The site on this target, a single-stranded DNA-binding protein from Erysipelotrichaceae, posed a mixed chemical problem. It combined a β-strand backbone available for hydrogen bonding, nonpolar side chains, and nearby charges of both signs. Binding changes were estimated by a computational model from predicted structures, and neither was measured.

Target sequence: MNQFCLVGKIASLPDLAVSKSGWKSCNVLLEVERPFTNSKGIYESDLINLEVWRGAAETLCAAARLGSWITARGRIQASRPHEREGTSNPCYTLVAEKIEYIH

Starting minibinder, 75 residues: GLSAKQIINLLLKMAREVLEENGEEELFPEARRLFLKEYAKIEEPGLAMIPVPVGKFVFFFIFPKPPKSDENNHH

Predicted structure:
Amino acid sequence: MNQFCLVGKIASLPDLAVSKSGWKSCNVLLEVERPFTNSKGIYESDLINLEVWRGAAETLCAAARLGSWITARGRIQASRPHEREGTSNPCYTLVAEKIEYIH
Amino acid sequence: GLSAKQIINLLLKMAREVLEENGEEELFPEARRLFLKEYAKIEEPGLAMIPVPVGKFVFFFIFPKPPKSDENNHH
Repeated sequence: MNQFCLVGKIASLPDLAVSKSGWKSCNVLLEVERPFTNSKGIYESDLINLEVWRGAAETLCAAARLGSWITARGRIQASRPHEREGTSNPCYTLVAEKIEYIH
Repeated sequence: GLSAKQIINLLLKMAREVLEENGEEELFPEARRLFLKEYAKIEEPGLAMIPVPVGKFVFFFIFPKPPKSDENNHH
């Protein structure tokens, strides 16, 4: 089994989605800031999307605030390529199974 | 913000929790040792992913590696 572990800041406010089967989910962007500057003296960040399901998604949508630090762990899952017909280029999703807020 | 050391401790805490939940807490010292060993080998700054296989898991630690001059991660 795989388990990703990630620490980052909330960079987008998630919206709760409900499938027609009643499954709840959301997506949230996390900012993982590089702790150093580039050649122009500017700090850069990497944005990482998390997919969140059910109760964790409800909690995140209710509690998320921009710039809040969180820890996230869960699974890396393959997802279908979007509009690339006939391609074998896999897309991957980080599916969070547990999120904790840091202060 | 969080320091690199604080981030490492949080990442390792998450791995410990997964091992505990699966009855494999005794494997945590090996997971910690392997992570720190691989972390020390990374010389290029930027976003890194370190795979650490231990027990029934492969942990993927995702973290920002600072330049060595800023972190002073030598012994």

The binder's second strand paired with the backbone of target Met1, Gln3 and Cys5, while its first helix lay across target Cys5, Val7, Thr71 and Arg73. Each mutant was made from the best design so far, called the parent, and compared with it.

Binding was evaluated for valine 58 to threonine, phenylalanine 60 to tyrosine and proline 67 to serine, which together were predicted neither to help nor to hurt. Both strand swaps preserved the backbone pairing, and binder Tyr60 still rested on target Asn2, Phe4 and Ile76. Binder Ser67 lost the proline's contact with target Phe36. The parent was retained.

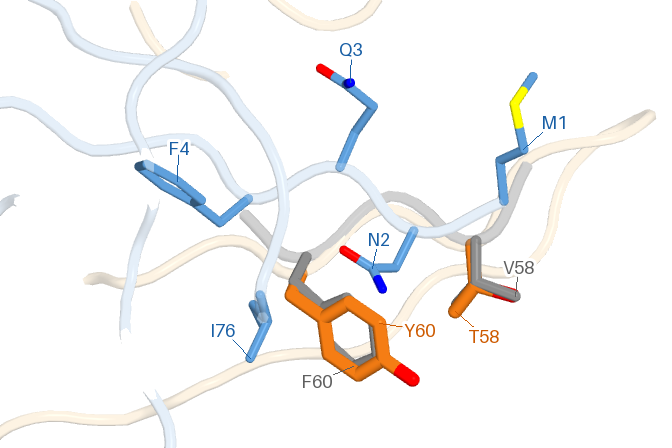
Valine 58 to threonine and phenylalanine 60 to tyrosine, with old side chains in gray, new ones in orange, and target Met1 to Phe4 and Ile76 in blue. Here and below, any dashes link polar atoms that lie close in one sampled model; the description keeps to bonds found in a majority of the models.

Isoleucine 7 to leucine, methionine 14 to proline and proline 45 to alanine were expected to lower affinity, and were dropped. Binder Leu7 kept target Val7, but Pro14 no longer reached target Thr71 and Ala72. Proline is short and lacks the amide hydrogen a helix needs, so it was the likeliest cause.

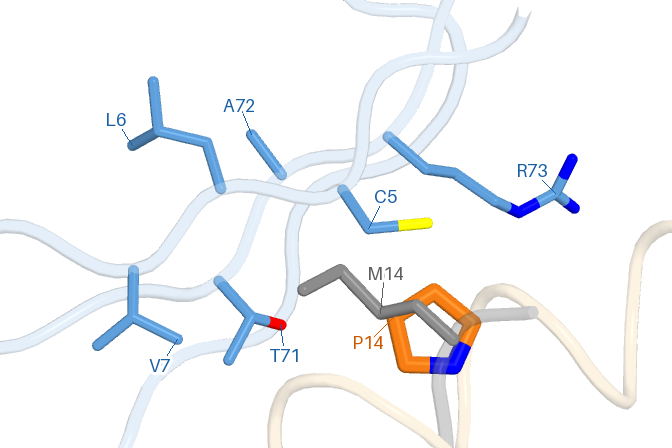
Methionine 14 to proline, with target Cys5 to Val7 and Thr71 to Arg73.

The predicted effect of alanine 4 to valine, proline 64 to tryptophan and aspartate 70 to glutamate was to improve binding, and this mutant became the parent. Binder Trp64 lay against target Val32 and Glu33, where proline had met Val32 and Pro35. Its broad ring may have covered that loop better, although the swap was not tested alone. Binder Val4 and Glu70 made no lasting contact in this model.

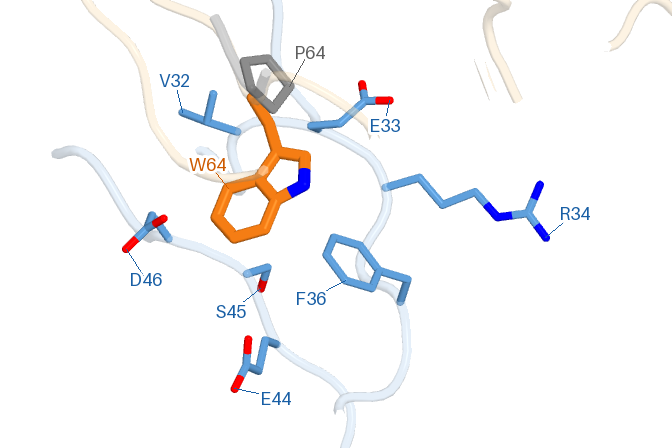
Proline 64 to tryptophan, with target Val32 to Arg34, Phe36 and Glu44 to Asp46.

Leucine 2 to phenylalanine, lysine 13 to serine and phenylalanine 63 to leucine made essentially no difference to modelled binding, and the parent stayed. Binder Phe2 reached target Ile102 as well as Trp69, while Ser13 gave up the salt bridge to target Glu100. These changes either mattered little or offset each other.

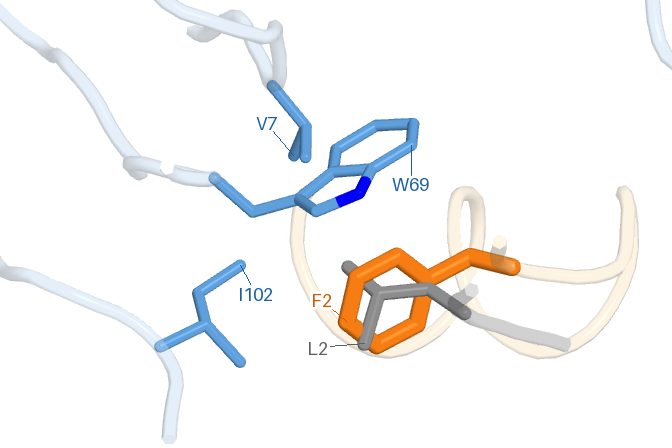
Leucine 2 to phenylalanine, with target Val7, Trp69 and Ile102.

Leucine 47 to histidine, valine 58 to glutamate and phenylalanine 59 to histidine were expected to weaken binding, and were not kept. Binder His47 retained target Val32 and Ile48 but lost Asp46, and binder Lys56 lost its backbone hydrogen bond to target Met1. A new hydrogen bond from binder His59 to target Gln3 apparently did not repay making the strands more polar.

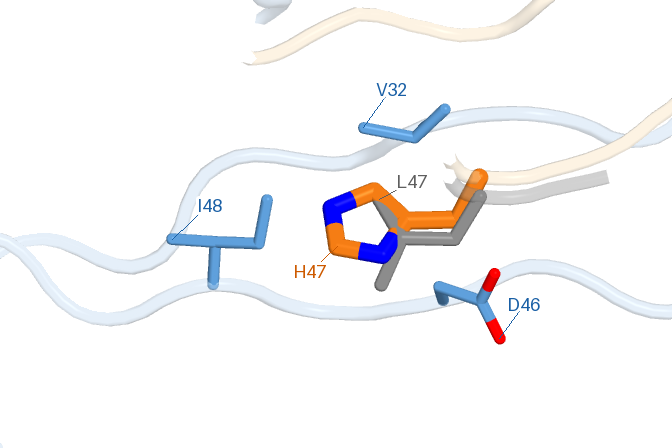
Leucine 47 to histidine, with target Val32, Asp46 and Ile48.

The mutant with leucine 11 to lysine, alanine 15 to valine and proline 67 to asparagine reduced predicted binding sharply and was discarded. Binder Leu11 had nestled against target Cys5, Leu6 and Val7, whereas lysine only grazed that patch, where a charge was probably unwelcome. Binder Ile62 also lost its backbone hydrogen bond to target Cys5.

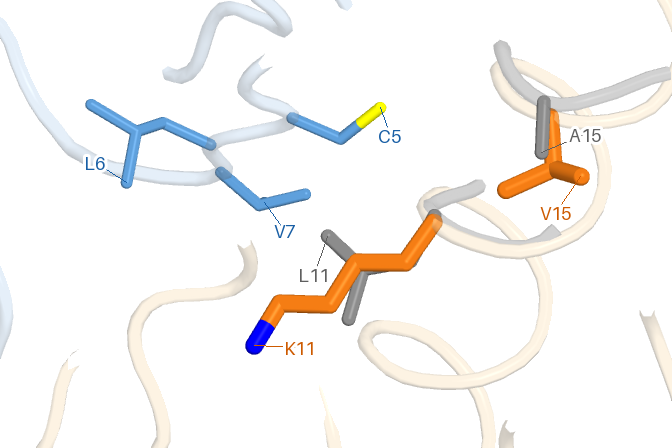
Leucine 11 to lysine and alanine 15 to valine, with target Cys5, Leu6 and Val7.

Binding was next evaluated for isoleucine 7 to leucine, lysine 56 to isoleucine and phenylalanine 57 to tyrosine, which were predicted to hurt it. Binder Tyr57 kept target Met1 but lost Gln3, while the other two positions held their contacts. So small a change did not clearly explain the result. The parent stood.

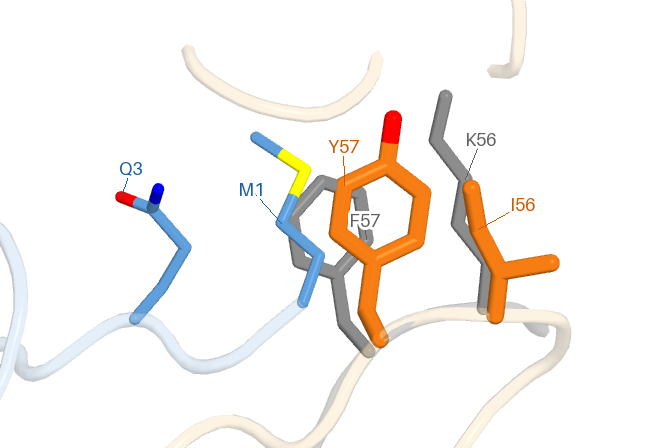
Lysine 56 to isoleucine and phenylalanine 57 to tyrosine, with target Met1 and Gln3.

Leucine 10 to valine, glutamate 17 to aspartate and phenylalanine 59 to tyrosine were expected to lower affinity, and were set aside. Binder Val10 still met target Val7 and Thr71, though valine is smaller and less suited to a helix. The shorter binder Asp17 lost the salt bridge to target Arg73. The binder's Lys13 bridge to target Glu100 and Lys56 backbone bond to target Met1 also disappeared.

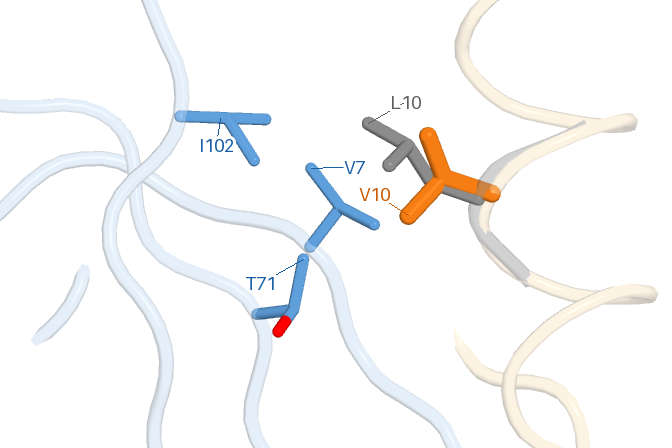
Leucine 10 to valine, with target Val7, Thr71 and Ile102.

Combining glutamate 17 to aspartate, valine 58 to threonine and phenylalanine 60 to tyrosine improved predicted binding, giving a new parent. Binder Thr58 and Tyr60 kept their predecessors' contacts. Binder Asp17 again gave up target Arg73, so that salt bridge seemed dispensable, but it also no longer crowded the like charge of target Glu100. Relief of repulsion may have contributed. However, each swap had appeared earlier in a mutant with no gain, and none could be credited alone.

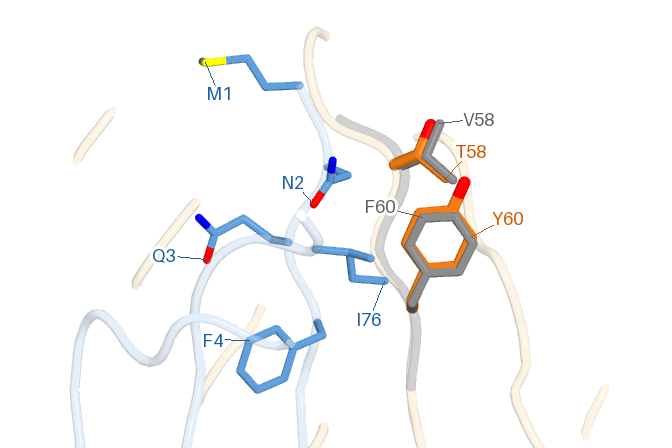
Valine 58 to threonine and phenylalanine 60 to tyrosine, with target Met1 to Phe4 and Ile76.

Methionine 14 to glutamine, proline 29 to glutamate and tyrosine 39 to arginine hurt modelled binding and were not adopted. Binder Gln14 hydrogen-bonded to the backbone of target Leu6 but lost methionine's packing against Leu6 and Ala72. The other swaps lay away from the interface, which suggested that nonpolar packing was worth more here, though effects on the binder's fold remained possible.

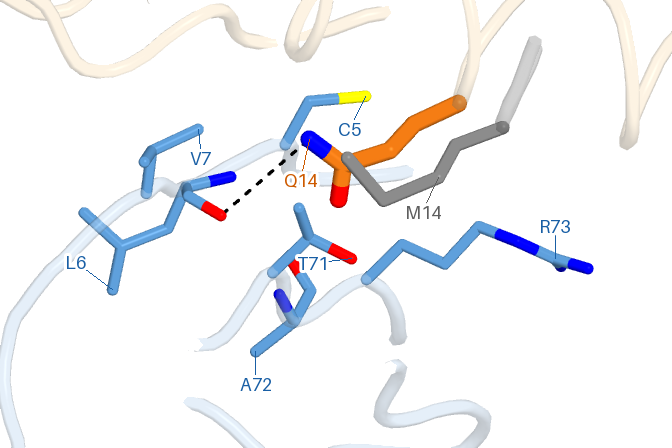
Methionine 14 to glutamine, with target Cys5 to Val7 and Thr71 to Arg73.

Leucine 11 to tryptophan, lysine 13 to asparagine and tryptophan 64 to tyrosine were expected to lower affinity greatly, leaving the parent in place. Binder Tyr64 kept target Val32 and Glu33, but Trp11 lost target Cys5 and the neighboring binder Met14 lost target Ala72. The large ring at position 11 may have disturbed the seating of the helix.

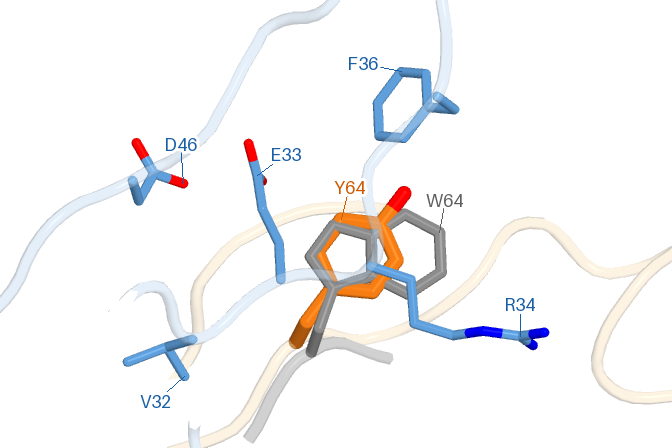
Tryptophan 64 to tyrosine, with target Val32 to Arg34, Phe36 and Asp46.

Relative to the parent, glutamate 21 to arginine, tyrosine 60 to serine and phenylalanine 63 to glutamate reduced predicted binding steeply, and were discarded. Binder Arg21 replaced a salt bridge to target Arg73 with positive charge near both Arg73 and Lys98. Binder Ser60 kept its backbone bonds and target Phe4 but no longer covered Asn2 or Ile76. Repulsion and lost packing were both plausible causes.

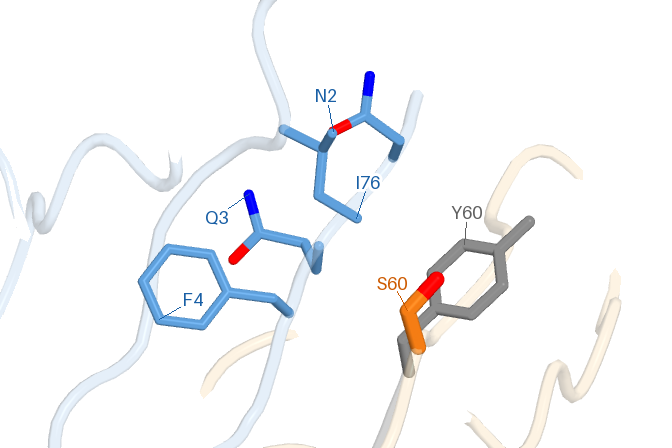
Tyrosine 60 to serine, with target Asn2, Gln3, Phe4 and Ile76.

Binding was evaluated for leucine 10 to valine, leucine 11 to glycine and aspartate 17 to asparagine, which were predicted to hurt it severely and were dropped. No reliable bound arrangement emerged, so new contacts could not be read. Glycine presumably both loosened the helix and removed its cover for target Cys5, Leu6 and Val7.

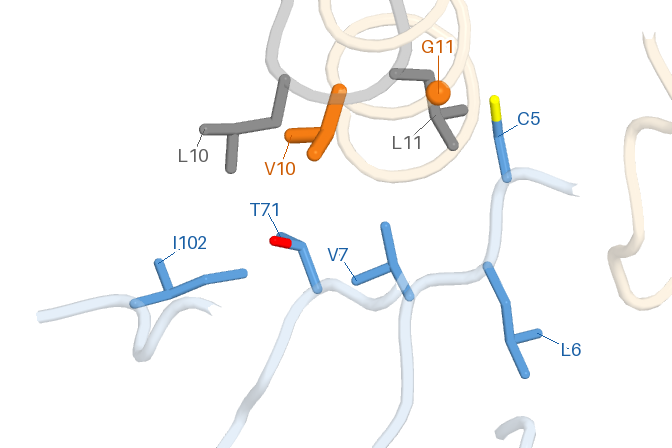
Leucine 10 to valine and leucine 11 to glycine, with target Cys5 to Val7, Thr71 and Ile102.

Lysine 56 to tyrosine, isoleucine 62 to tyrosine and tryptophan 64 to lysine were expected to weaken affinity greatly, and the parent was kept. Binder Tyr62 added target Phe4 and Ile76 to Leu6 and Leu94, but may have crowded this nonpolar pocket. Binder Lys64 hydrogen-bonded to the backbone of target Glu33 while bringing a like charge near Arg34. Touching more residues did not imply a better fit.

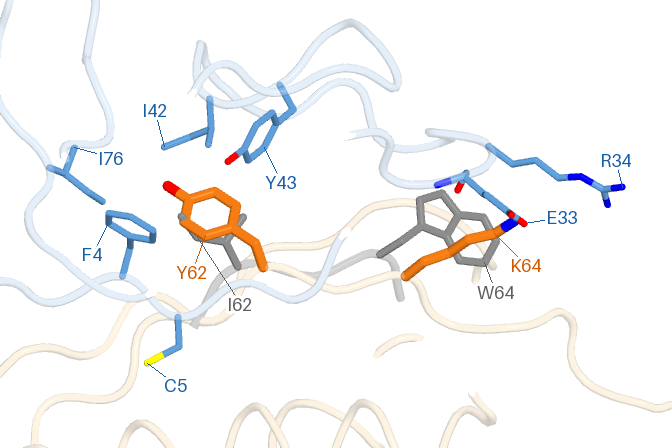
Isoleucine 62 to tyrosine and tryptophan 64 to lysine, with target residues including Phe4, Glu33, Arg34 and Ile76.

The predicted effect of leucine 11 to asparagine, valine 18 to phenylalanine and phenylalanine 59 to aspartate was a large loss, and none was retained. The complex could not be modelled with confidence. Polar groups had replaced side chains that rested on target Cys5 to Val7 and on Gln3, and a bulky ring had replaced the valine beside target Arg73; any of these could have contributed.

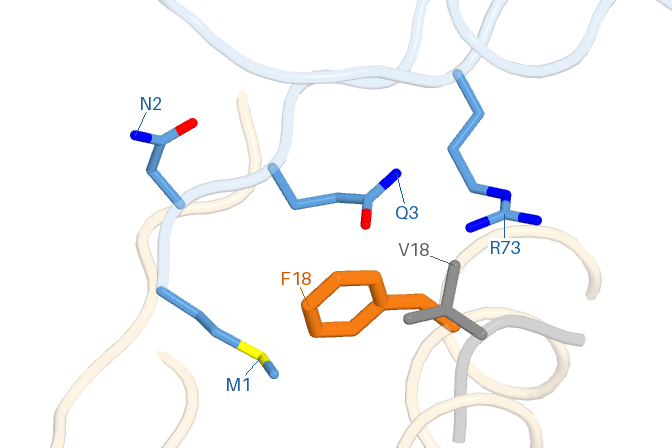
Valine 18 to phenylalanine, with target Met1 to Gln3 and Arg73.

Leucine 10 to methionine, leucine 11 to lysine and isoleucine 62 to methionine hurt computed binding badly and were set aside. The binder's placement was again uncertain. Both methionines preserved nonpolar character, so suspicion fell on binder Lys11, which had accompanied a large loss before.

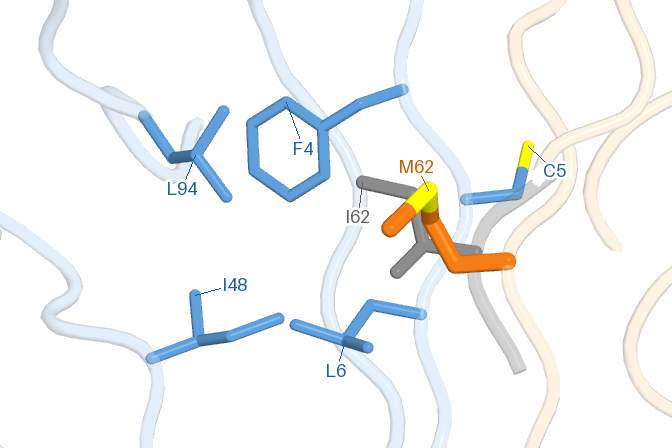
Isoleucine 62 to methionine, with the mutant laid onto the parent's pose beside target Phe4 to Leu6, Ile48 and Leu94.

Isoleucine 7 to serine, methionine 14 to phenylalanine and glutamate 70 to arginine were expected to lower affinity sharply, and were not carried forward. No dependable complex was obtained. In the parent, binder Ile7 covered target Val7 and Trp69, the flexible Met14 fitted between target Cys5 and Arg73, and Glu70 formed a salt bridge with target Arg34. A small polar group, a rigid ring and a reversed charge could each have spoiled one of these interactions.

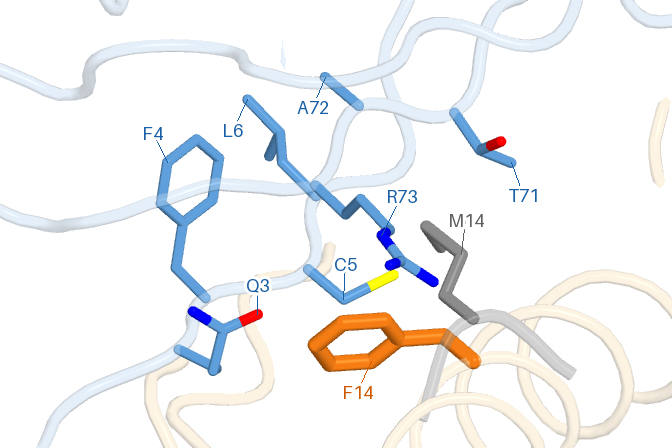
Methionine 14 to phenylalanine, with target Gln3 to Leu6 and Thr71 to Arg73.

The mutant with leucine 11 to glutamate, methionine 14 to glycine and valine 18 to isoleucine greatly reduced predicted binding and was discarded. Binder Ile18 kept valine's contacts. Binder Glu11 retained leucine's partners and hydrogen-bonded to the backbone of target Val7, but placed a charge on a nonpolar patch. Binder Gly14 only brushed target Arg73, probably leaving a cavity.

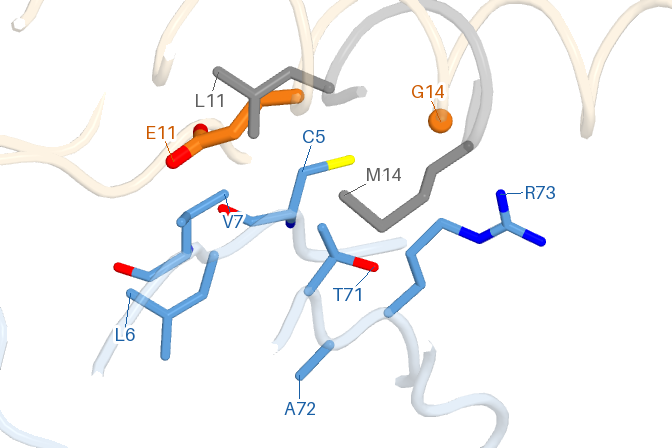
Leucine 11 to glutamate and methionine 14 to glycine, with target Cys5 to Val7 and Thr71 to Arg73.

The best design carried alanine 4 to valine, glutamate 17 to aspartate, valine 58 to threonine, phenylalanine 60 to tyrosine, proline 64 to tryptophan and aspartate 70 to glutamate. It was predicted to bind better than the starting design, with a confidently modelled interface.

Best design: GLSVKQIINLLLKMARDVLEENGEEELFPEARRLFLKEYAKIEEPGLAMIPVPVGKFTFYFIFWKPPKSEENNHH

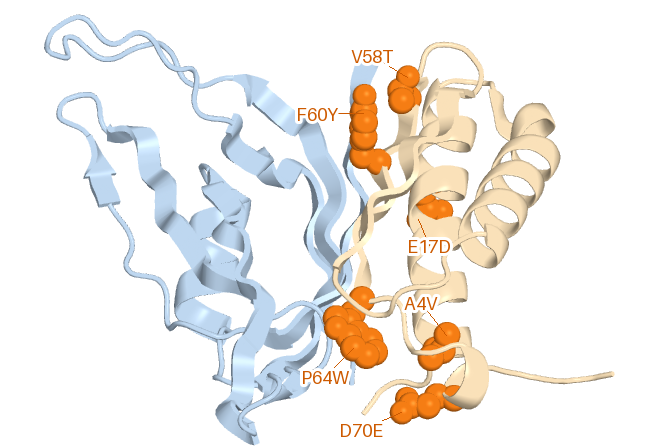
The whole final complex, with the target in pale blue, the binder in pale orange and side chains that differ from the start as orange spheres.

The predictions favored a binder strand paired with target Met1, Gln3 and Cys5, carrying an aromatic residue at 60 over target Phe4 and Ile76, isoleucine at 62 against Leu6 and Leu94, and tryptophan at 64 beside Val32. On the binder's helix they favored medium-sized nonpolar side chains at 7, 10, 11 and 14. The evidence was strongest for Leu11 and Met14, since every mutant replacing either fared worse, although always with other swaps present. Acidic residues at binder positions 21 and 70 complemented target Arg73 and Arg34, whereas the salt bridges from 13 and 17 appeared expendable. The models argued against positive charge near those arginines, and against polar groups, bulky rings or helix breakers at 11 and 14, even where a new hydrogen bond formed.